Side-chain swaps in a minibinder against a mycobacterial GIY-YIG domain

The site on this GIY-YIG catalytic domain-containing protein from Mycobacteriaceae poses a problem of charge and solvation. Arginines and lysines lie among serines, threonines, acids and scattered nonpolar side chains, and a binder must repay the cost of stripping water from any polar group it covers. All structures and binding outcomes here come from prediction, not measurement.

Target sequence: MDAVARVLAGLSAARSQLADLNAPAAPGVYAFFLRDPGALPGLDESADGIVYIGLSTNLAQRDVDTHFRAGQSGFSTLRRTLGALLIADLGLQPRPRGFGASDSNYRSYRFDEAGEERRSAWMRGHLDVAVQPVADPKQLERALVAIARPPLNLTLWANPDAAAIKAARKACVAAARAAENR

Starting binder, 64 residues: NIEKEIKKMFKFLLEDLGLLPKFKDFEKAFKKFFKFYKKNSGFDDDIDDDEFERMVKEFLSLNQ

This is the structural model for those sequences.
């Protein structure tokens, strides 16, 4: 598919640090690239350095920016995955997201304020970003993921590391539960 | 109650994306999302977080 391959090449050519990104207020796809090969422990790396592809209803804000924000891990699986993979390197301690006994509070685990900042700083220091505006991003995202096979996308391709990543996140969920019980 | 957990997960994700204030009628939005979710997920107790996030984003792209 020449058109999809051209989009992928265009994303790679346009990669920049988040601070330099000037994304339009439009729907589209975004990609994260790892600057330093081997910085993510235990993962197979793609040849192009792409580690994640997502879609957004508004590329200008929030959807893309939330992956880099300090504070709460939220329900962004990318931020929770990175925290789980870097837990030892960054000294992270999982905590429940909110109050109450709901499973969602532990599944959406977060780290303390300093840990969240260390993870966000890691992302700013190790990841580049690029965007491609498109009116209907769903099909483009699926096509890009199928070709690029990004190690941090656990859907849309048969990722060989998915089970290990999910296990690492489950360990964080368990740690968040244990922290509440102390 | 799996529906309550799905609603809470949906709300959390909208909060993280800065979209929750844009939904004047969250209950109506959730009812539409939940119908979409049941149709596309097989609706069992073992919610896959990655598929859930993808489905929310797809739902939002169809309704924006």
């Amino acid at each position: 598919m020449d058109a999809v391959a051209r989009v992928l090449a265009g994303l790679s050519a346009a990669r920049s640090q988040l601070a330099d990104l000037n994304a339009p207020a439009a729907p589209g796809v975004y990609a994260f690239f790892l600057r330093d090969p081997g910085a993510l422990p235990g993962l197979d790396e793609s040849a192009d350095g792409i580690v994640y592809i997502g879609l957004s209803t508004n590329l200008a804000q929030r959807d893309v920016d939330t992956h880099f924000r300090a504070g709460q891990s939220g329900f962004s699986t990318l931020r929770r995955t990175l925290g789980a993979l870097l837990i030892a390197d960054l000294g992270l301690q999982p905590r429940p997201r909110g109050f109450g006994a709901s499973d969602s509070n532990y599944r959406s685990y977060r780290f303390d304020e300093a840990g969240e900042e260390r993870r966000s700083a890691w992302m700013r220091g190790h990841l580049d970003v690029a965007v491609q505006p498109v009116a209907d991003p769903k099909q483009l995202e699926r096509a890009l993921v199928a070709i690029a096979r990004p190690p941090l996308n656990l859907t849309l391709w048969a990722n060989p590391d998915a089970a290990a990543i999910k296990a690492a996140r489950k360990a964080c969920v368990a740690a968040a539960r244990a922290a509440e019980n102390r | 109650n799996i529906e309550k957990e799905i609603k809470k997960m949906f709300k959390f994700l909208l909060e993280d994306l800065g979209l929750l204030p844009k939904f004047k009628d969250f209950e109506k939005a959730f009812k539409k999302f939940f119908k979409f979710y049941k149709k596309n997920s097989g609706f069992d107790d073992d919610i896959d977080d990655d598929e859930f996030e993808r489905m929310v984003k797809e739902f939002l792209s169809l309704n924006q």

The binder meets the site mainly through helices 1 and 3 and nearby loops. Swaps always refer to the binder. Each variant is built on, and compared with, the current lead, which is initially the starting design.

Variant 1. In p.Glu53Met + p.Glu58Asp, both swaps lie in helix 3, where Glu53 hydrogen-bonds to target Thr77 and Glu58 forms salt bridges with target Lys138 and Arg142. The computed call is that binding is down. Met53 rests against Thr77 without hydrogen bonding, and the shorter Asp58 reaches only Lys138. Either loss of polar pairing could explain the decline.

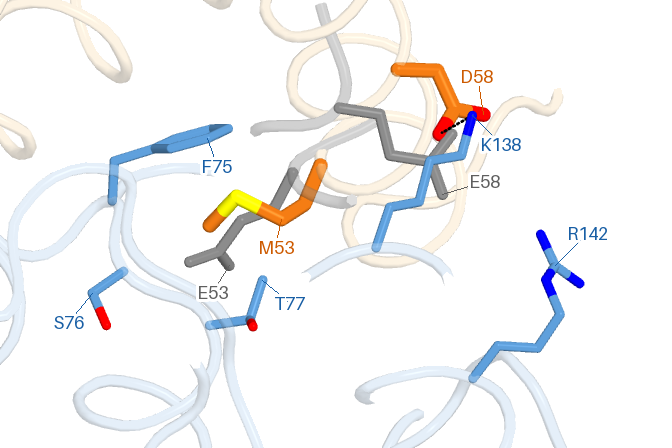
The swaps p.Glu53Met + p.Glu58Asp beside target Thr77, Lys138 and Arg142, with old side chains gray, new ones orange and target residues blue. Only one of the repeated predictions is pictured each time, with dashes for its possible hydrogen bonds; the text follows the consensus of the predictions, so the two can differ.

Variant 2. The swaps are p.Glu5Asp + p.Met9Leu + p.Asp50Glu + p.Met55Tyr. In helix 1, Glu5 hydrogen-bonds to target Ser102 and Ser104, while Met9 grazes target Ser104 and Arg107. Asp50 engages target Thr77, Leu154 and Arg169; Met55 has no stable partner. Introducing these swaps decreases predicted affinity. Asp5 gives up the serine bonds and sits near the like-charged target Asp103, and Glu50 keeps its salt bridge but loses the Thr77 hydrogen bond. These costs may outweigh the fuller packing of Leu9. Tyr55 remains without a partner.

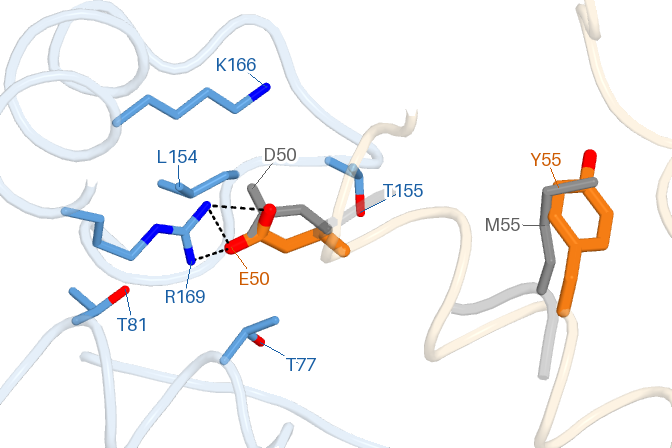
The swaps p.Asp50Glu + p.Met55Tyr near target Thr77, Leu154 and Arg169.

Variant 3. Consider p.Gly18Asp + p.Ile47Asp + p.Asp49Gln + p.Gln64Tyr. Gly18 brushes target Arg62, Ile47 holds target Arg107 by packing and a backbone hydrogen bond, Asp49 pairs with target Arg80 and Arg107, and Gln64 lies against target Thr57. Relative to the current lead, modelled affinity is sharply lowered, and no reliable binding arrangement emerges. Neutralizing Asp49 between arginines is a plausible cause, although the other swaps may contribute.

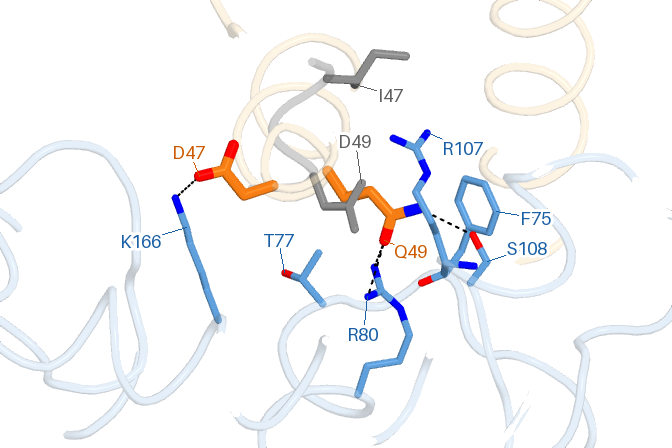
The swaps p.Asp49Gln + p.Ile47Asp near target Arg80 and Arg107.

Variant 4. In p.Lys8Arg + p.Arg54Glu, the original Lys8 lies against target Ser102 and Ser104, while Arg54 touches target Leu156 near the like-charged target Arg142. Predicted binding stays about where it was, so the lead stands. Arg8 packs as lysine did. Glu54 pairs with target Lys138 but approaches target Glu141. Because this patch carries both charges, the reversal probably trades one repulsion for another.

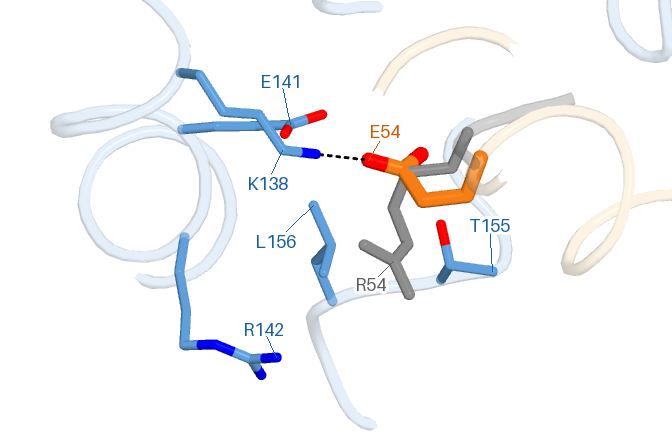
The swap p.Arg54Glu among target Lys138, Glu141 and Arg142.

Variant 5. The set p.Glu5Arg + p.Glu15Lys + p.Asp50Leu + p.Phe52Gln alters Glu5 at the target serines, Glu15 and Asp50 in their salt bridges to target Arg97 and Arg169 respectively, and Phe52, which lacks a steady target contact. In terms of expected binding, this is a large step backward, with no dependable model of the complex. Removing acids that face arginines probably hurts, and losing Phe52 might also disturb the binder's fold.

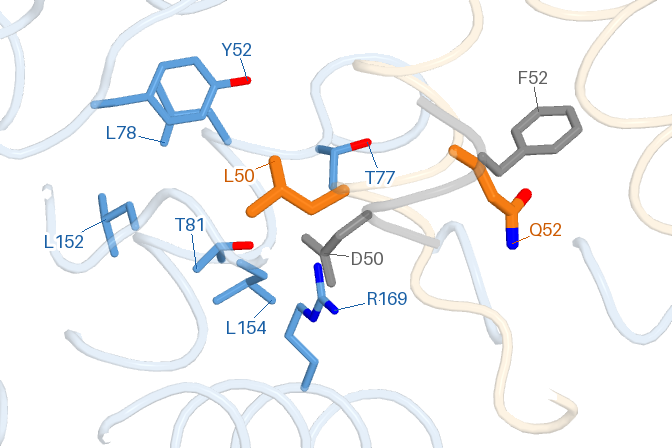
The swaps p.Asp50Leu + p.Phe52Gln near target Thr77, Leu154 and Arg169.

Variant 6. In p.Phe12Thr + p.Asp49Leu, the outgoing Phe12 lies against target Arg97 and Ser104, and Asp49 pairs with target Arg80 and Arg107. The computed verdict is strongly detrimental, and the binder cannot be placed with confidence. Leucine cannot balance the arginines' charge, and threonine offers much less surface than an aromatic ring. The result echoes variant 3 at position 49, without isolating that position.

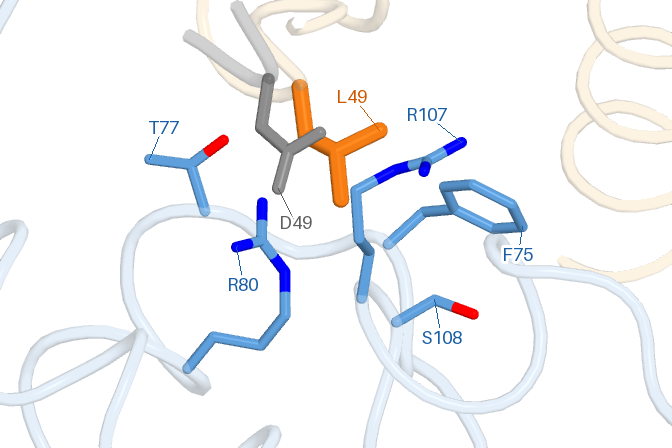
The swap p.Asp49Leu near target Arg80 and Arg107.

Variant 7. The pair p.Met9Leu + p.Ser61Leu changes residues with only glancing contacts: Met9 at target Ser104 and Arg107, and Ser61, in helix 3, at target Thr57. The call is that predicted binding is up, and this becomes the current lead. Leu9 packs against target Phe75 and Ser104, and Leu61 against target Leu55, Thr57 and Pro137. Both plausibly bury nonpolar surface without sacrificing a salt bridge, though their shares cannot be separated.

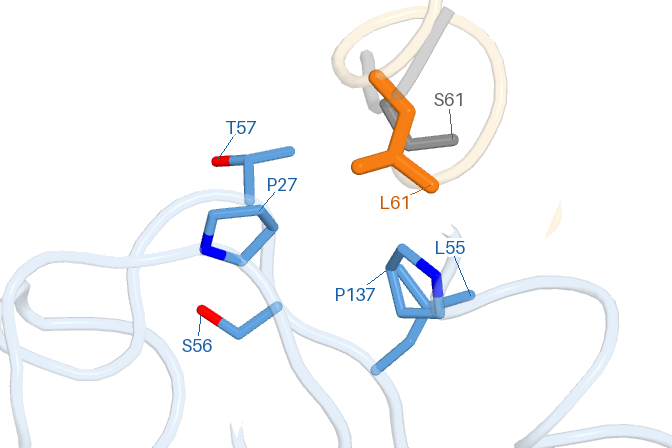
The swap p.Ser61Leu near target Leu55, Thr57 and Pro137.

Variant 8. In p.Glu53Asn + p.Lys57Ala, the swaps replace Glu53, hydrogen-bonded to the side chain and backbone of target Thr77, and Lys57, which leans on target Leu55. Introducing them greatly decreases modelled affinity. Asn53 turns to the backbone of target Phe75. Ala57 still touches Leu55, but binder Leu61 no longer does. As in variant 1, glutamate's length and charge may be needed at Thr77, although shortening Lys57 could also loosen the helix's fit.

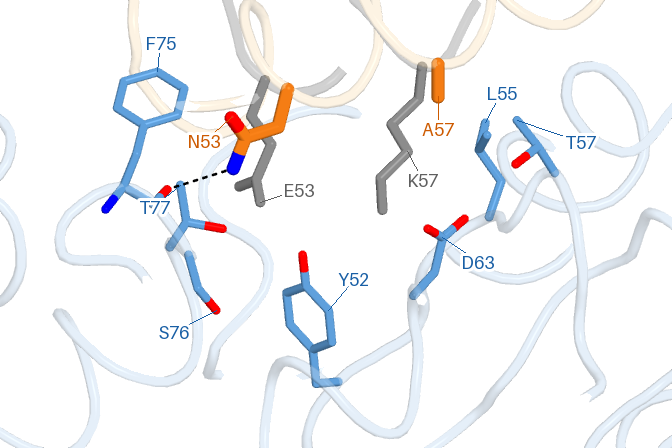
The swaps p.Glu53Asn + p.Lys57Ala near target Leu55, Phe75 and Thr77.

Variant 9. Consider p.Asp48Leu + p.Leu61Phe. The loop residue Asp48 forms a salt bridge with target Lys166, and Leu61 covers target Leu55, Thr57 and Pro137. Expected affinity is lowered relative to the current lead. Leu48 merely touches Lys166, Phe61 exchanges Leu55 for target Pro27, and helix 1 loses contacts with target Ser104. The missing charge pair or an oversized ring could be responsible.

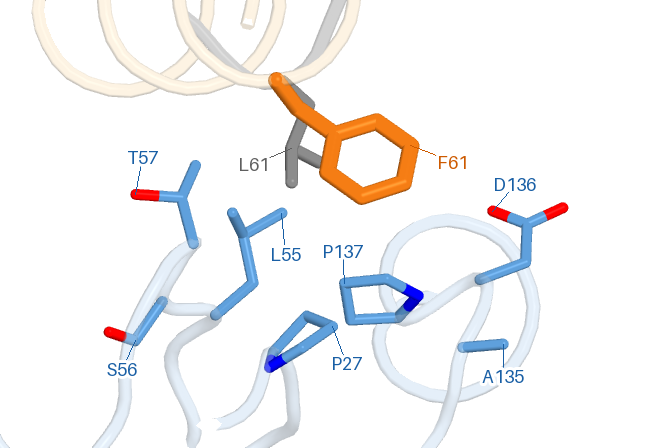
The swap p.Leu61Phe near target Pro27, Leu55, Thr57 and Pro137.

Variant 10. In p.Phe12Met + p.Leu19Met, the starting points are Phe12, now against target Arg97, Ser104 and Ser108, and the loop residue Leu19, which skims target Gln61. Computed binding stays roughly level, and the lead is unchanged. Met12 retains Arg97 and Ser104, and Met19 remains peripheral. Methionine seems to preserve enough packing, although the Ser108 contact and the salt bridge from binder Glu15 to Arg97 disappear.

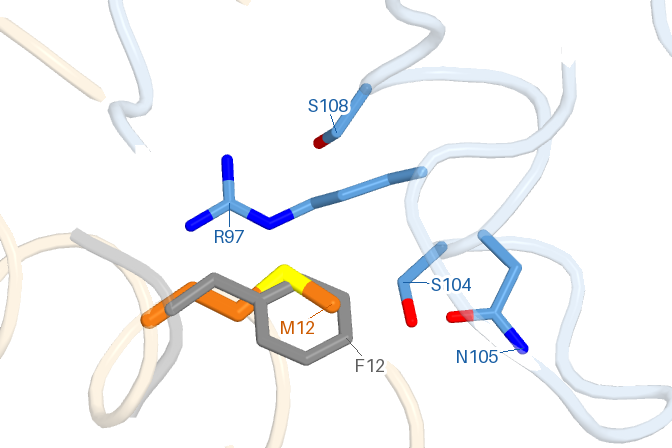
The swap p.Phe12Met near target Arg97, Ser104 and Ser108.

Variant 11. The set p.Leu9Lys + p.Leu13Ile + p.Leu60Tyr + p.Leu61Asp replaces leucines: Leu9 and Leu13 against target Phe75, Leu60 just reaching target Thr57, and Leu61 on the patch around target Pro137. In terms of predicted binding, it falls far behind the current lead. Lys9 approaches target Arg107, Asp61 approaches target Asp136, and Ile13 loses contact. Like-charge repulsion in place of nonpolar packing probably overwhelms whatever Tyr60 gains against Thr57.

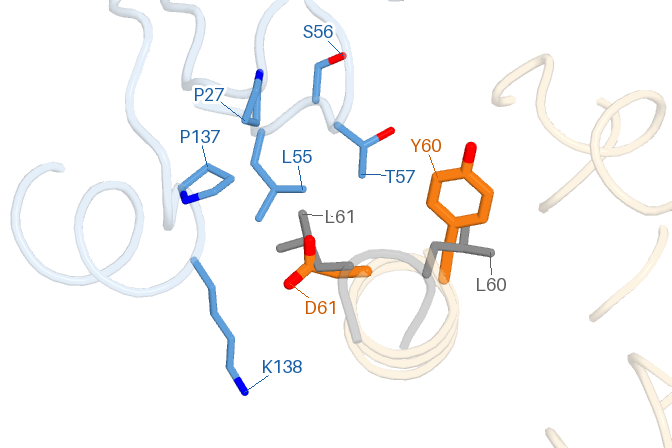
The swaps p.Leu61Asp + p.Leu60Tyr near target Leu55, Thr57 and Pro137.

Variant 12. In p.Ile2Lys + p.Glu5Leu, the original Ile2 has no stable target contact, while Glu5 hydrogen-bonds to target Ser104 and lies against target Asp103. The modelled verdict is beneficial, and both swaps enter the current lead. Lys2 also stays clear of the target, whereas Leu5 packs against target Asp103, Ser104 and Arg107. Removing an acid from beside Asp103 may be worth more than the lost hydrogen bonds, though an indirect effect of Lys2 remains possible.

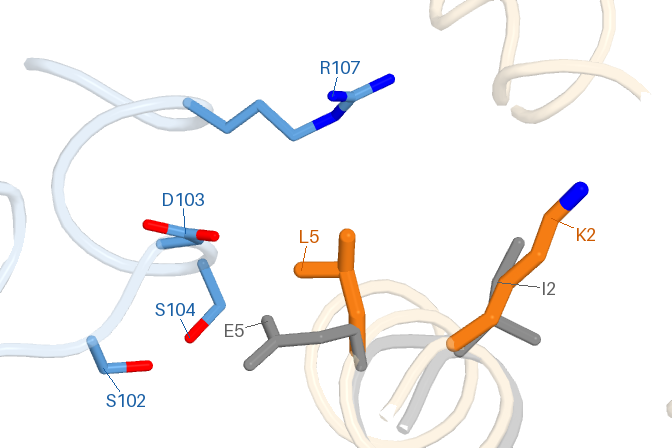
The swaps p.Glu5Leu + p.Ile2Lys near target Asp103, Ser104 and Arg107.

Variant 13. The swaps are p.Lys8Asn + p.Phe12Tyr + p.Leu13Glu + p.Leu19Glu. Lys8 touches target Ser104; Phe12 covers target Arg97, Ser104 and Ser108; Leu13 meets target Phe75; and Leu19 has no steady partner. Here the computed call is that binding is up, and all are carried into the current lead. Asn8 hydrogen-bonds to Ser104, Tyr12 keeps the ring's packing and adds a hydrogen bond to target Asn105, and Glu19 hydrogen-bonds to target Thr57. Glu13 hydrogen-bonds to target Ser76 and pairs with target Arg80, while binder Asp16 gains a salt bridge with target Arg79. The benefit probably reflects polar groups finding complementary partners, but cannot be assigned to one swap.

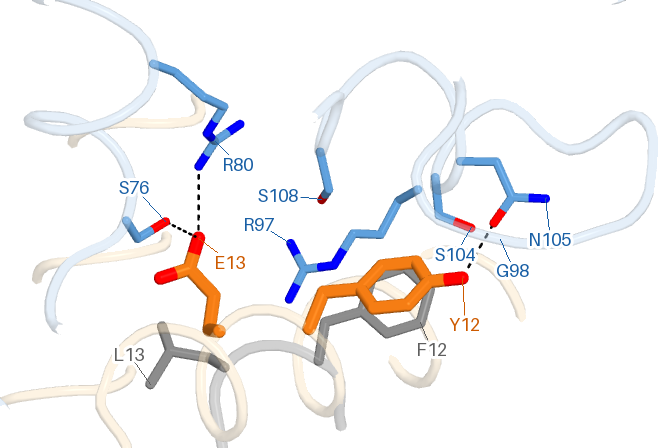
The swaps p.Phe12Tyr + p.Leu13Glu near target Ser76, Arg80, Arg97 and Asn105.

Variant 14. The set p.Leu5Gly + p.Tyr12Trp + p.Ile47Thr + p.Gln64Lys alters Leu5 against target Asp103 and Ser104, and Tyr12, Ile47 and Gln64, which hydrogen-bond to target Asn105, Arg107 and Thr57 respectively. Introducing it decreases expected affinity substantially. Gly5 makes only faint contact, Trp12 packs without the hydrogen bond, and Lys64 disengages; Thr47 keeps the backbone bond. These losses probably accumulate, and glycine may also destabilize helix 1.

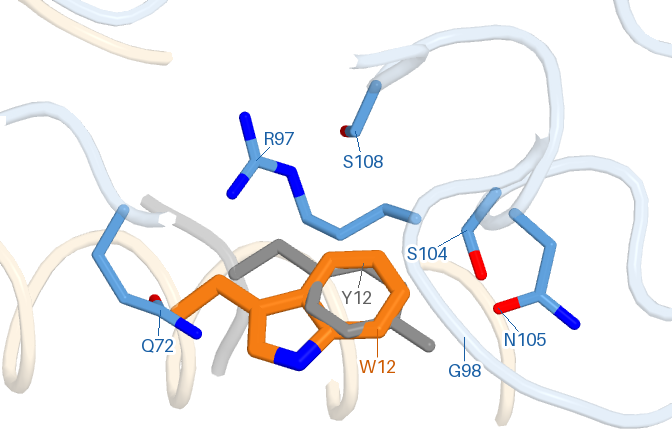
The swap p.Tyr12Trp near target Arg97, Ser104, Asn105 and Ser108.

Variant 15. Consider p.Leu5Gln + p.Leu60Glu, where Leu5 rests on target Asp103 and Ser104 and Leu60 grazes target Thr57. Predicted affinity is lowered by a wide margin. Gln5 hydrogen-bonds to Asp103, but binder Asn8, Tyr12 and Asp16 lose hydrogen bonds, suggesting that leucine helps seat helix 1. Glu60 scarcely reaches the target, so its contacts say little about its role.

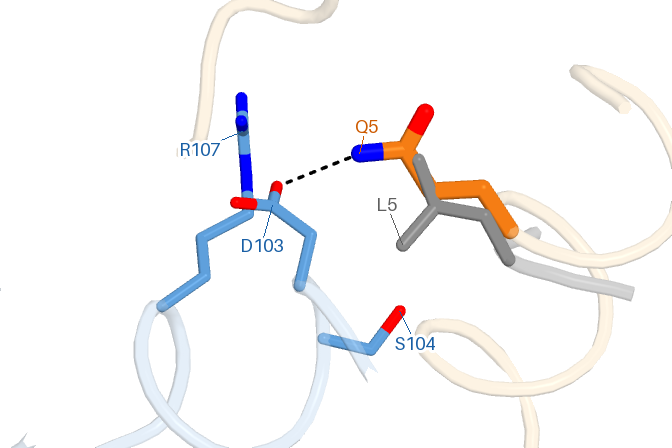
The swap p.Leu5Gln near target Asp103, Ser104 and Arg107.

Variant 16. In p.Asn8Tyr + p.Glu13Arg + p.Glu53Asp + p.Arg54Leu, every outgoing residue has a polar partner: Asn8 at target Ser104, Glu13 at target Ser76 and Arg80, Glu53 at target Thr77, and Arg54, now paired with target Glu141. Modelled binding goes down steeply, and no trustworthy pose is found. Arg13 would face a like charge and Asp53 might fall short of Thr77, but the individual effects are unresolved.

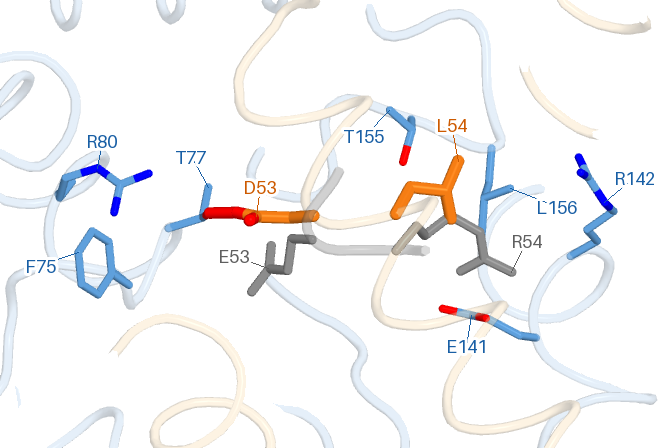
The swaps p.Arg54Leu + p.Glu53Asp near target Thr77, Glu141 and Arg142.

Variant 17. The swaps are p.Leu9Lys + p.Glu19Leu + p.Leu60His + p.Gln64Gly. Leu9 now packs against target Ser104 and Arg107; Glu19 and Gln64 hydrogen-bond to target Thr57, which Leu60 brushes. In terms of computed binding, this is a major retreat from the current lead. His60 gains a hydrogen bond to Thr57, but Leu19 and Gly64 lose touch with the target. Lys9 again sits near Arg107, as in variant 11, making repulsion a likely contributor.

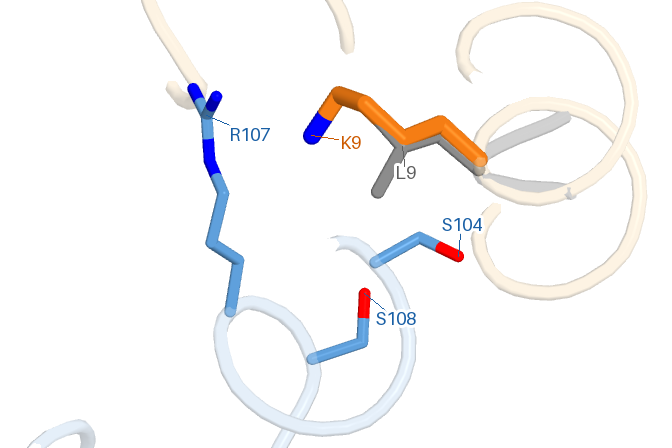
The swap p.Leu9Lys near target Ser104 and Arg107.

Variant 18. The pair p.Leu9Ser + p.Glu19Lys replaces Leu9, against target Ser104 and Arg107, and Glu19, bonded to target Thr57. The predicted verdict is detrimental. Lys19 hydrogen-bonds to target Thr57 and Gln61, but Ser9 hardly reaches Ser104, and binder Asp16 loses its links to target Phe75 and Arg79. Lost packing at position 9 is the likelier cause, though a cost from the charge reversal is not excluded.

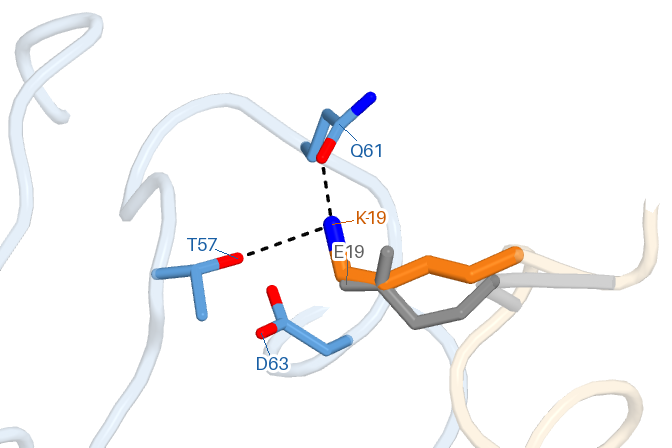
The swap p.Glu19Lys near target Thr57, Gln61 and Asp63.

The best design overall is variant 13, which also inherits the swaps of variants 7 and 12. Its modelled interface is confident, and it is predicted to bind far better than the starting design.

Final binder: NKEKLIKNLFKYELEDLGELPKFKDFEKAFKKFFKFYKKNSGFDDDIDDDEFERMVKEFLLLNQ

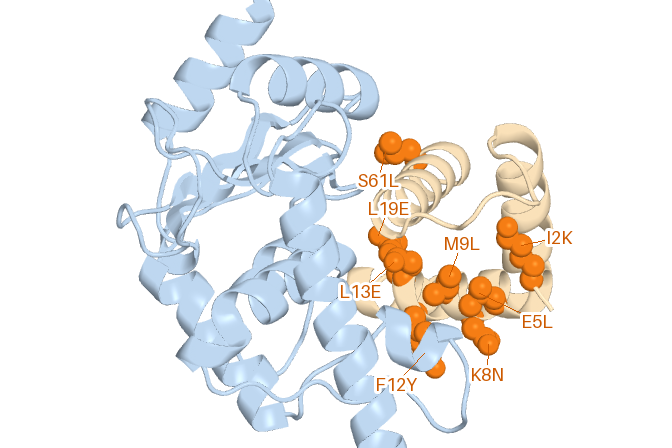
The whole final complex, with the target pale blue, the binder pale orange and side chains that differ from the start as orange spheres.

The predictions favor a binder that meets the target's basic residues with acids, although these preferences all derive from combined swaps. Binder Glu13 and Asp49 serve target Arg80, with Asp49 also reaching Arg107. Binder Glu15 and Asp16 serve target Arg97, while binder Asp48, Asp50 and Glu58 pair with target Lys166, Arg169 and Lys138 respectively. The favored hydrogen-bonding side chains are binder Glu53 at target Thr77, Asn8 at Ser104, Tyr12 at Asn105, and Glu19 and Gln64 at Thr57.

Around this network, the predictions favor leucine at binder positions 5 and 9, beside target Ser104, and at 61, against target Leu55 and Pro137. Position 12 appears to need a sizeable side chain, and position 54 seems to tolerate either charge. The changes to avoid, on this computed evidence, are neutralizing or reversing the acids that face target arginines and lysines, replacing Glu53, shrinking the leucines or making them polar, and placing a positive charge near target Arg107 or a negative one near target Asp103 or Asp136.